Binding the CopY family transcriptional regulator at this site means pairing with arginines, which are costly to take out of water, while also satisfying the polar backbone of a loop and covering aromatic and aliphatic side chains nearby. The binder is an antibody Fv, with its heavy chain (HC) and light chain (LC) each numbered sequentially. All structures and changes in binding described here come from computational prediction, with none measured at the bench.

Target sequence: MASMADTQLNRALNHLGPLEGRIMRVVWEHRVEEPFSVRSVLARMPDLAYTTVMTTLARLADKGILTFTAATGRQPYRYRAAMTAGQFLIWSSRRDAQRMVERYGDLALAAFADRLDHLTAEQRERLQKLIDS

Starting Fv: VH: QVQLVQSGAEVKKPGASVKVSCKASGYTFTVYAMEWVRQAPRQGLEWMGEILPRNGNTRLNQKFKDRVTMTRDTSTSTVYMELSSLRSEDTAVYYCARDSRSKGFDYWGQGTLVTVSS VL: DIVMTQTPLSLSVTPGQPASISCRSSQSLVNDEGENLLYWYLHKPGQPPQLLIYEASNRDSGVPDRFSGSGSGTDFTLKISRVEAEDVGVYYCMQGVEDPATFGGGTKVEIK

Predicted complex (target, then binder):
């Protein structure tokens, strides 16, 4: 059965492409040891080609979801999650809210204020915690 | 398919500069590093350096550091190598090559002959 | 810089006979993950170099199985079990463990 952690993970994965989500599930579930390489991911997903994983990890790093280091020569890149699934959800939600405000201005602010008037006490408390963090 | 197409042969005088282009197609340009390797007549292969097209960062063979500049244009999927203060010993065929990391240089351009003579 | 020494400098081989090329490095080519970052390229006349073997022993896609690589650390070998006319060219080893990448001096293979 889905736990709260599984629900949060699944929500985070919905913000990613299908392949990005497959990879980040393995990463956020700690099924690969950090720092990890393309080969570390391939060991968990042998159906994928090396270049497919390499491209996807690069895209995740470009998005700020992974960080990586490289040594001299052709040493493999070493990747880490830049944030947890929960942190990614918060980051994504803040980015989406910012886009709404940029797109609709005061109308977005009014819409958010209207939602606040219709929150349960529990929802309001959770929202306040996120704002204060 | 992966292709690397280089600019044509060049003839230069000592002291001049040459800029060789390498246009990539058939793959995601920004994911792979691009390497430059040259071969002088009757000699082996010599690595000159690499560029990461994603951010333009380079790693250069110290032998060439003061004379070589590598750049890229992501909108045209093209990397450039410019070698300045040319000498007769810079006469060589210059290759670009894609670096797939663990596989090394898996695709090479056709080569660009640069001849430096008085 | 890591010095790569190839032997022999040239081979003249009867078609169908085996060939063996040695590559020795001045330092270990083993990375922190235990991989040997040693590569073999073939430079055929009139063509750019082509990758044959990566990480000492793995054939690149499309490379015939008569080519095999072996060795570890500082001593590596490329073998061609049955040399064919299309195998003529200069073979180079390359190390990728540190910058600058360096190549062996090459081994010219020709048919006698």

In the starting model, target Arg74 forms salt bridges with HC Glu35, HC Glu50 and HC Asp99 and rests against HC Phe105. CDR-L3 hydrogen-bonds along the same target loop, from Thr72 to Gln75. Acidic LC residues meet target Arg39 and Arg78, while the HC loops reach the helical target residues Tyr50, Met54, Thr55 and Asp62.

## Design 1: LC Glu55Ile

LC Glu55Ile leaves computed binding about where it is in the starting Fv, which remains the current lead. The glutamate, in CDR-L2, forms a salt bridge with target Arg39, whereas isoleucine only grazes that residue. This charge pair appears dispensable, perhaps because LC Glu35 also pairs with the same arginine.

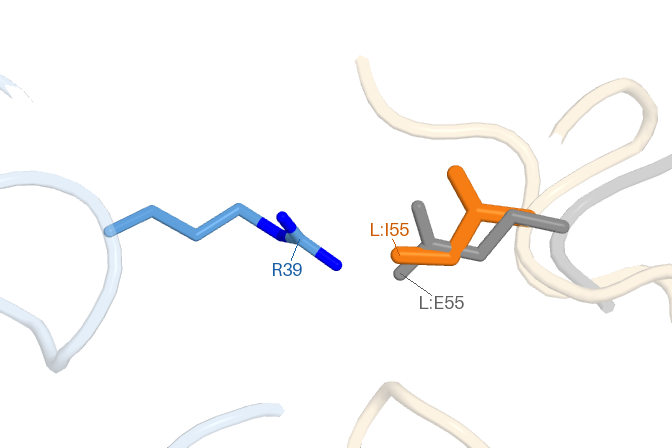
LC Glu55Ile beside target Arg39, with the old side chain in gray, the new one in orange and the target in blue. These views use one predicted model apiece and draw its polar contacts as dashes; the description keeps to bonds found in a majority of the models.

## Design 2: HC Gly56Ser

With HC Gly56Ser, computed binding is essentially unchanged. Neither glycine nor serine at this CDR-H2 position keeps up a contact with the target, so the added hydroxyl has no evident partner there. The substitution is not kept.

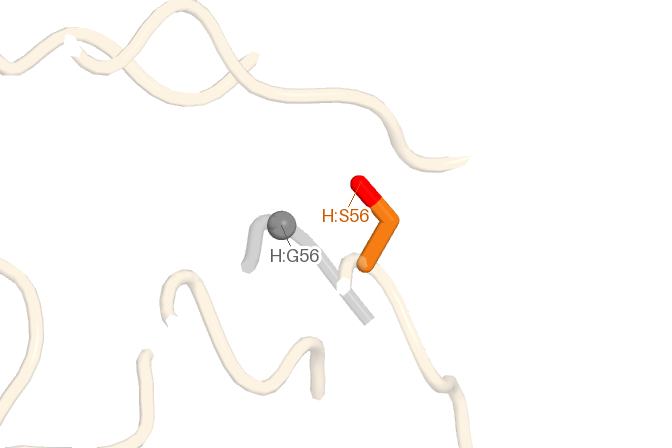
HC Gly56Ser, with no target residue near enough to be drawn.

## Design 3: HC Val31Ile

Computed binding holds level after HC Val31Ile in CDR-H1. Valine already lies against target Thr55 on the helix, and isoleucine does the same. Both are branched and hydrophobic, and the extra carbon seems to add little to the existing fit. The current lead retains valine.

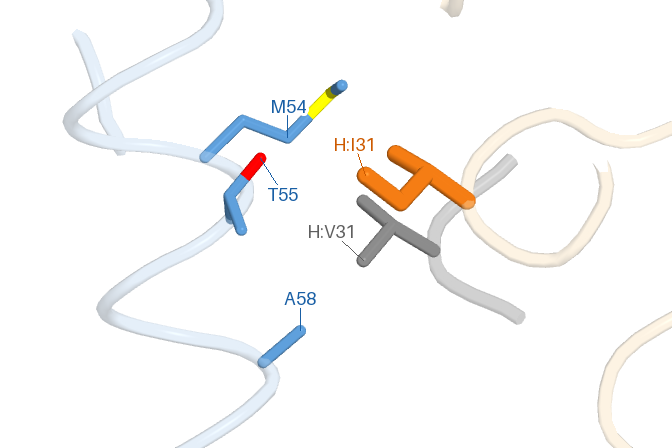
HC Val31Ile with target Met54, Thr55 and Ala58.

## Design 4: LC Glu33Pro

LC Glu33Pro makes no appreciable difference to computed binding and is set aside. In CDR-L1, the glutamate both leans on target Arg78 and forms a salt bridge with it. Proline preserves the packing but cannot pair with the charge, and elsewhere HC Lys103 comes to rest against target Tyr50. The salt bridge may be worth little, or the new contact may offset its loss.

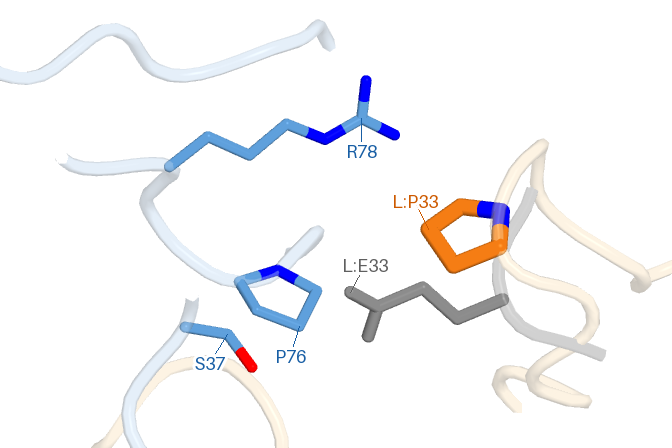
LC Glu33Pro with target Ser37, Pro76 and Arg78.

## Design 5: LC Ala101Asp

After LC Ala101Asp in CDR-L3, computed binding stays about the same. Alanine only brushes target Arg74, while aspartate sits against it and forms a salt bridge. Meanwhile, HC Arg101 loses its packing against that arginine. With acidic partners already around target Arg74, another may not repay the cost of removing a carboxylate from water. Alanine stays.

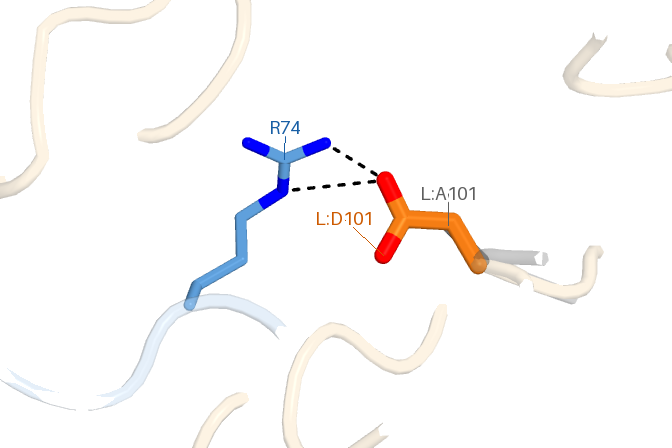
LC Ala101Asp next to target Arg74.

## Design 6: LC Asn31Ser

LC Asn31Ser sends computed binding up, and this design becomes the current lead. The CDR-L1 asparagine makes only glancing contact with target Gln75 and Pro76, and serine just skims Gln75. The new interaction is next door, where the backbone of LC Asp32 now hydrogen-bonds to target Gln75. A plausible reading is that the smaller side chain lets CDR-L1 settle more favorably against the target loop.

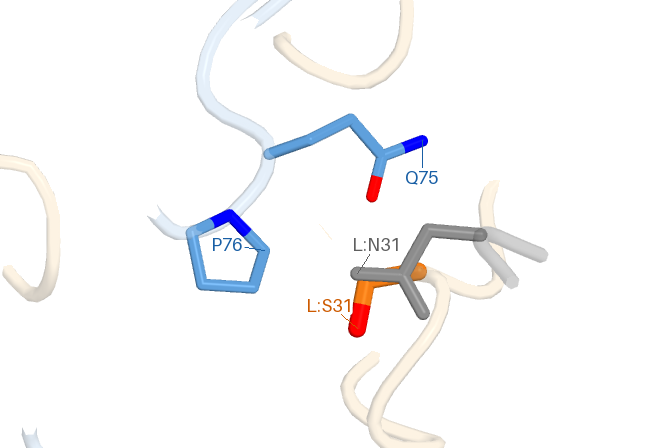
LC Asn31Ser with target Gln75 and Pro76.

## Design 7: HC Arg54Lys + LC Glu33Trp

Together, HC Arg54Lys + LC Glu33Trp give computed binding on a par with the current lead. In CDR-H2, lysine keeps the salt bridge to target Asp62 but gives up arginine's packing against Asp62 and Phe68. LC Glu33, which in the current lead hydrogen-bonds to target Ser37 and touches Pro76, becomes a tryptophan lying against target Pro35 and Arg78.

Elsewhere, HC Ser102 gains contact with target Pro76 and LC Glu35 pairs with target Arg78, while LC Asp99 loses its hydrogen bond to the backbone of target Gly73. Gains and losses may cancel, but the separate effects are unknown. Neither substitution is carried forward.

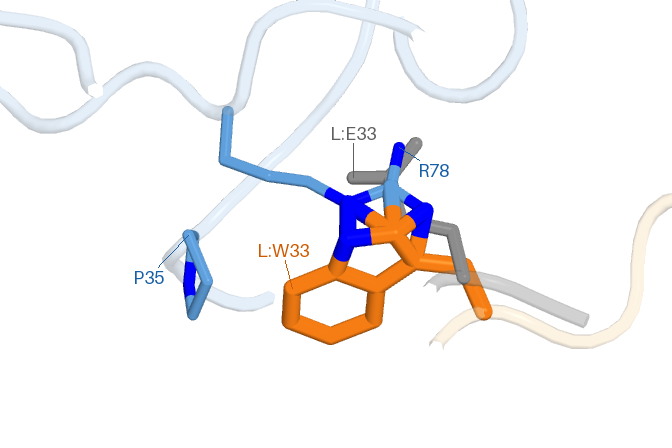
LC Glu33Trp with target Pro35 and Arg78, the old binder superimposed on the new pose.

## Design 8: HC Asn55Met

HC Asn55Met scarcely moves computed binding. Neither side chain engages the target consistently from this CDR-H2 position. HC Tyr32 picks up a contact with target Thr55, without evident benefit, and the current lead stands.

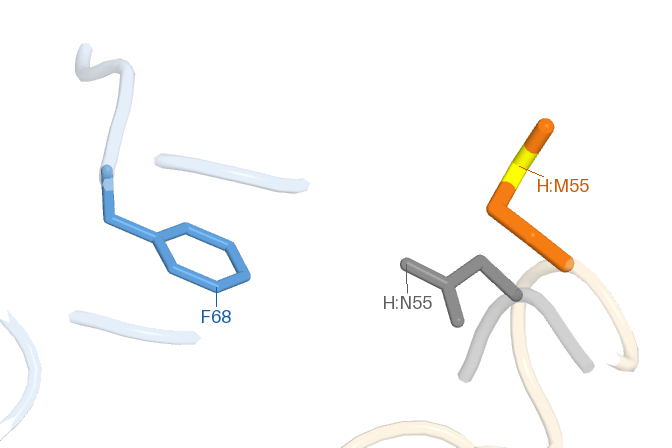
HC Asn55Met near target Phe68.

## Design 9: HC Glu35Asp + HC Glu50Leu

Computed binding is little altered by HC Glu35Asp + HC Glu50Leu, and the pair is not adopted. Both glutamates, in CDR-H1 and CDR-H2 respectively, form salt bridges with target Arg74. The shorter aspartate still reaches it, whereas leucine loses the charge pair and makes only marginal contact. Taken with design 5, this suggests that the arginine has enough acidic partners for one more or one fewer to matter little.

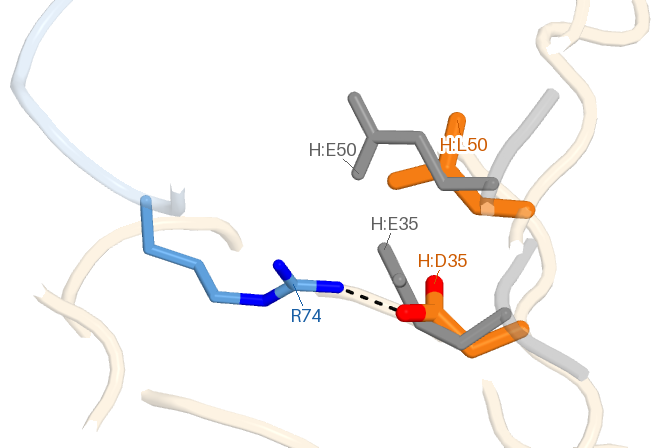
HC Glu35Asp + HC Glu50Leu around target Arg74.

## Design 10: LC Glu35Tyr + LC Asp99Val

With LC Glu35Tyr + LC Asp99Val, computed binding goes down, so the current lead keeps both acids. In CDR-L1, tyrosine lies against target Arg39 much as glutamate does. In CDR-L3, aspartate hydrogen-bonds to the backbone of target Gly73 and forms a salt bridge with Arg74, while valine can do neither and hardly reaches Gly73.

Hydrogen bonds also disappear between HC Arg101 and the target Gly73 backbone, and between the LC Val97 backbone and target Gln75, although HC Thr28 gains one to target Arg59. A loosened polar network around the target loop is the likely cause, but neither substitution is tested alone.

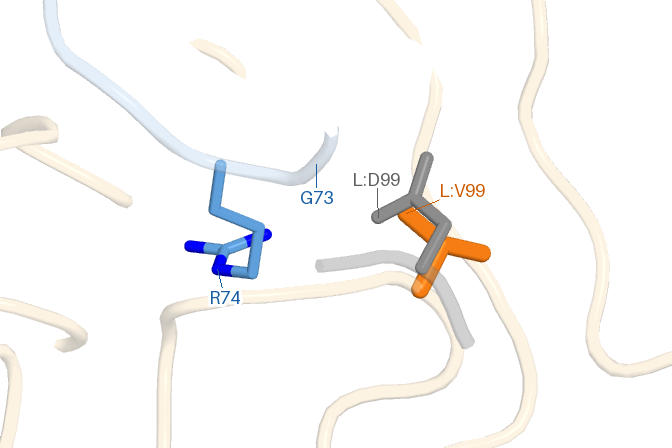
LC Asp99Val with target Gly73 and Arg74.

## Design 11: HC Ser102Tyr + LC Glu98Asp

Computed binding goes up with HC Ser102Tyr + LC Glu98Asp, and both join LC Asn31Ser in the current lead. In CDR-H3, serine and tyrosine each contact target Tyr50, but an aromatic ring can offer it a broader surface. In CDR-L3, a glutamate that only grazes target Gly73 gives way to an aspartate that hydrogen-bonds to Thr72. The gain could come from fuller packing, a better-placed carboxylate or both.

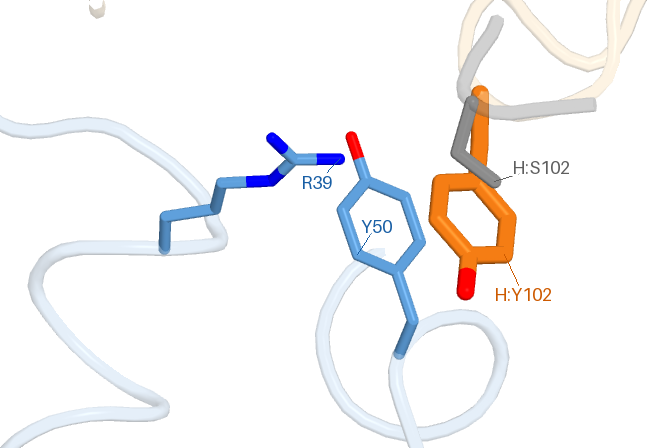
HC Ser102Tyr with target Arg39 and Tyr50.

## Design 12: HC Glu35Asp

On its own, HC Glu35Asp leaves computed binding roughly steady. The salt bridge to target Arg74 survives the loss of a methylene, as it does in design 9, so either acid appears to serve. The current lead keeps glutamate.

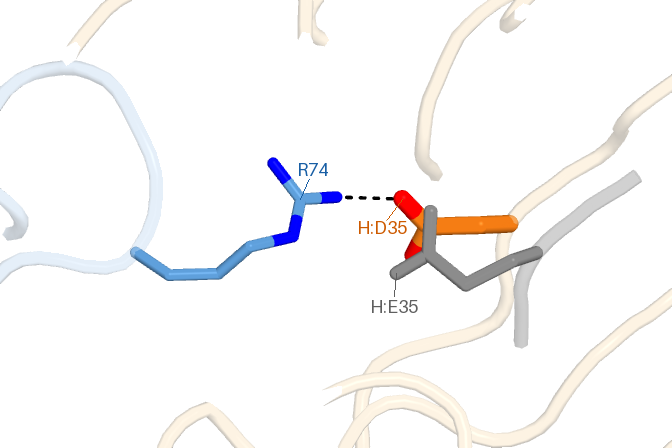
HC Glu35Asp beside target Arg74.

## Design 13: HC Phe105Gln

HC Phe105Gln in CDR-H3 brings no clear shift in computed binding. Phenylalanine lies against target Arg74, and glutamine hydrogen-bonds to it instead. Arginine can interact well with both aromatic rings and amide oxygens, and here the exchange seems about even. The substitution is not retained.

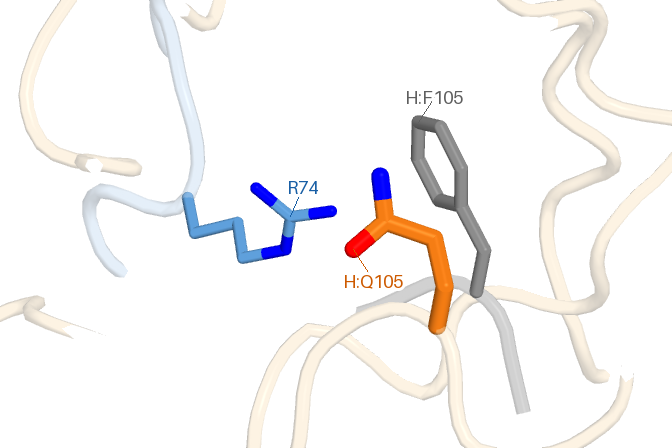
HC Phe105Gln beside target Arg74.

## Design 14: HC Ala33Asp

HC Ala33Asp moves computed binding up and enters the current lead. Alanine at this CDR-H1 position has no lasting target contact, whereas aspartate hydrogen-bonds to target Tyr77, whose hydroxyl is a natural donor for a carboxylate.

Nearby, HC Thr30 gains a hydrogen bond to target Asp62, HC Val31 meets target Ala58, and HC Glu35 adds packing against target Arg74. Packing is lost between HC Arg54 and target Asp62, HC Arg59 and target Gly73, and LC Glu33 and target Pro76. The benefit probably reflects the new bond together with a closer seating of CDR-H1.

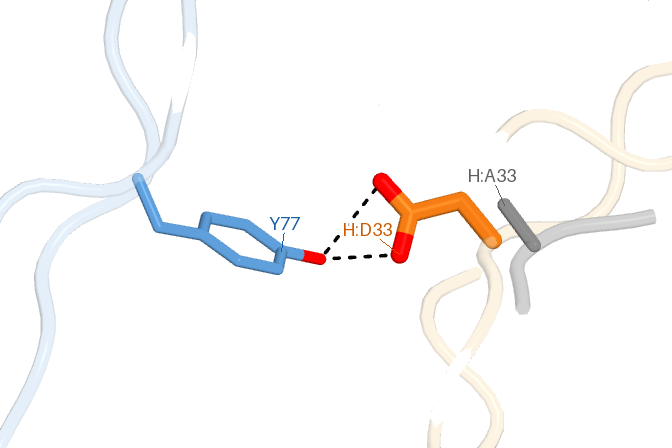
HC Ala33Asp with target Tyr77.

## The resulting Fv and what the target wants

Design 14 is the best overall, carrying HC Ala33Asp + HC Ser102Tyr + LC Asn31Ser + LC Glu98Asp. Its computed binding is far above that of the starting Fv, although confidence in its predicted interface is only moderate.

Final Fv: VH: QVQLVQSGAEVKKPGASVKVSCKASGYTFTVYDMEWVRQAPRQGLEWMGEILPRNGNTRLNQKFKDRVTMTRDTSTSTVYMELSSLRSEDTAVYYCARDSRYKGFDYWGQGTLVTVSS VL: DIVMTQTPLSLSVTPGQPASISCRSSQSLVSDEGENLLYWYLHKPGQPPQLLIYEASNRDSGVPDRFSGSGSGTDFTLKISRVEAEDVGVYYCMQGVDDPATFGGGTKVEIK

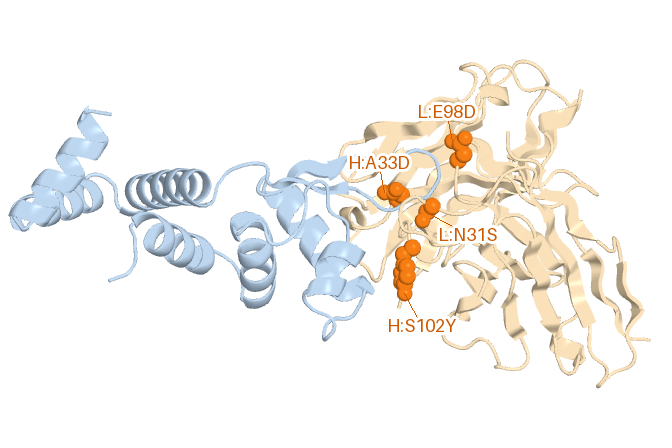
The whole final complex, with the target in pale blue, the binder in pale orange and side chains that differ from the start as orange spheres.

The predictions favor a binder built around the target loop from Thr72 to Tyr77. Target Arg74 sits among the acids HC Glu35, HC Glu50, HC Asp99 and LC Asp99, with HC Trp47 and HC Phe105 as aromatic walls. This pocket tolerates some variation, and further acid brings no predicted gain. HC Arg59 and HC Arg101 hydrogen-bond to the loop's backbone, while the backbones of LC Gly96 and LC Val97 bond to target Arg74 and Gln75.

Around this core, the favored designs have short polar side chains: aspartate at HC 33 for target Tyr77, aspartates at LC 98 and 99 for target Thr72 and Gly73, and serine at LC 31 near target Gln75. The target helix is covered by a branched hydrophobic residue at HC 31 and tyrosines at HC 32 and 102, though HC Tyr102 and LC Asp98 are supported only as a pair. LC Glu33, Glu35 and Glu55 meet the target's Arg39 and Arg78 patch, where LC 33 and 55 accept nonpolar replacements.

The predictions offer little reason to enlarge HC 55 or 56, which stay clear of steady contact. They argue against replacing LC Glu35 and LC Asp99 together with uncharged, more hydrophobic residues, a change that costs hydrogen bonds to the target loop.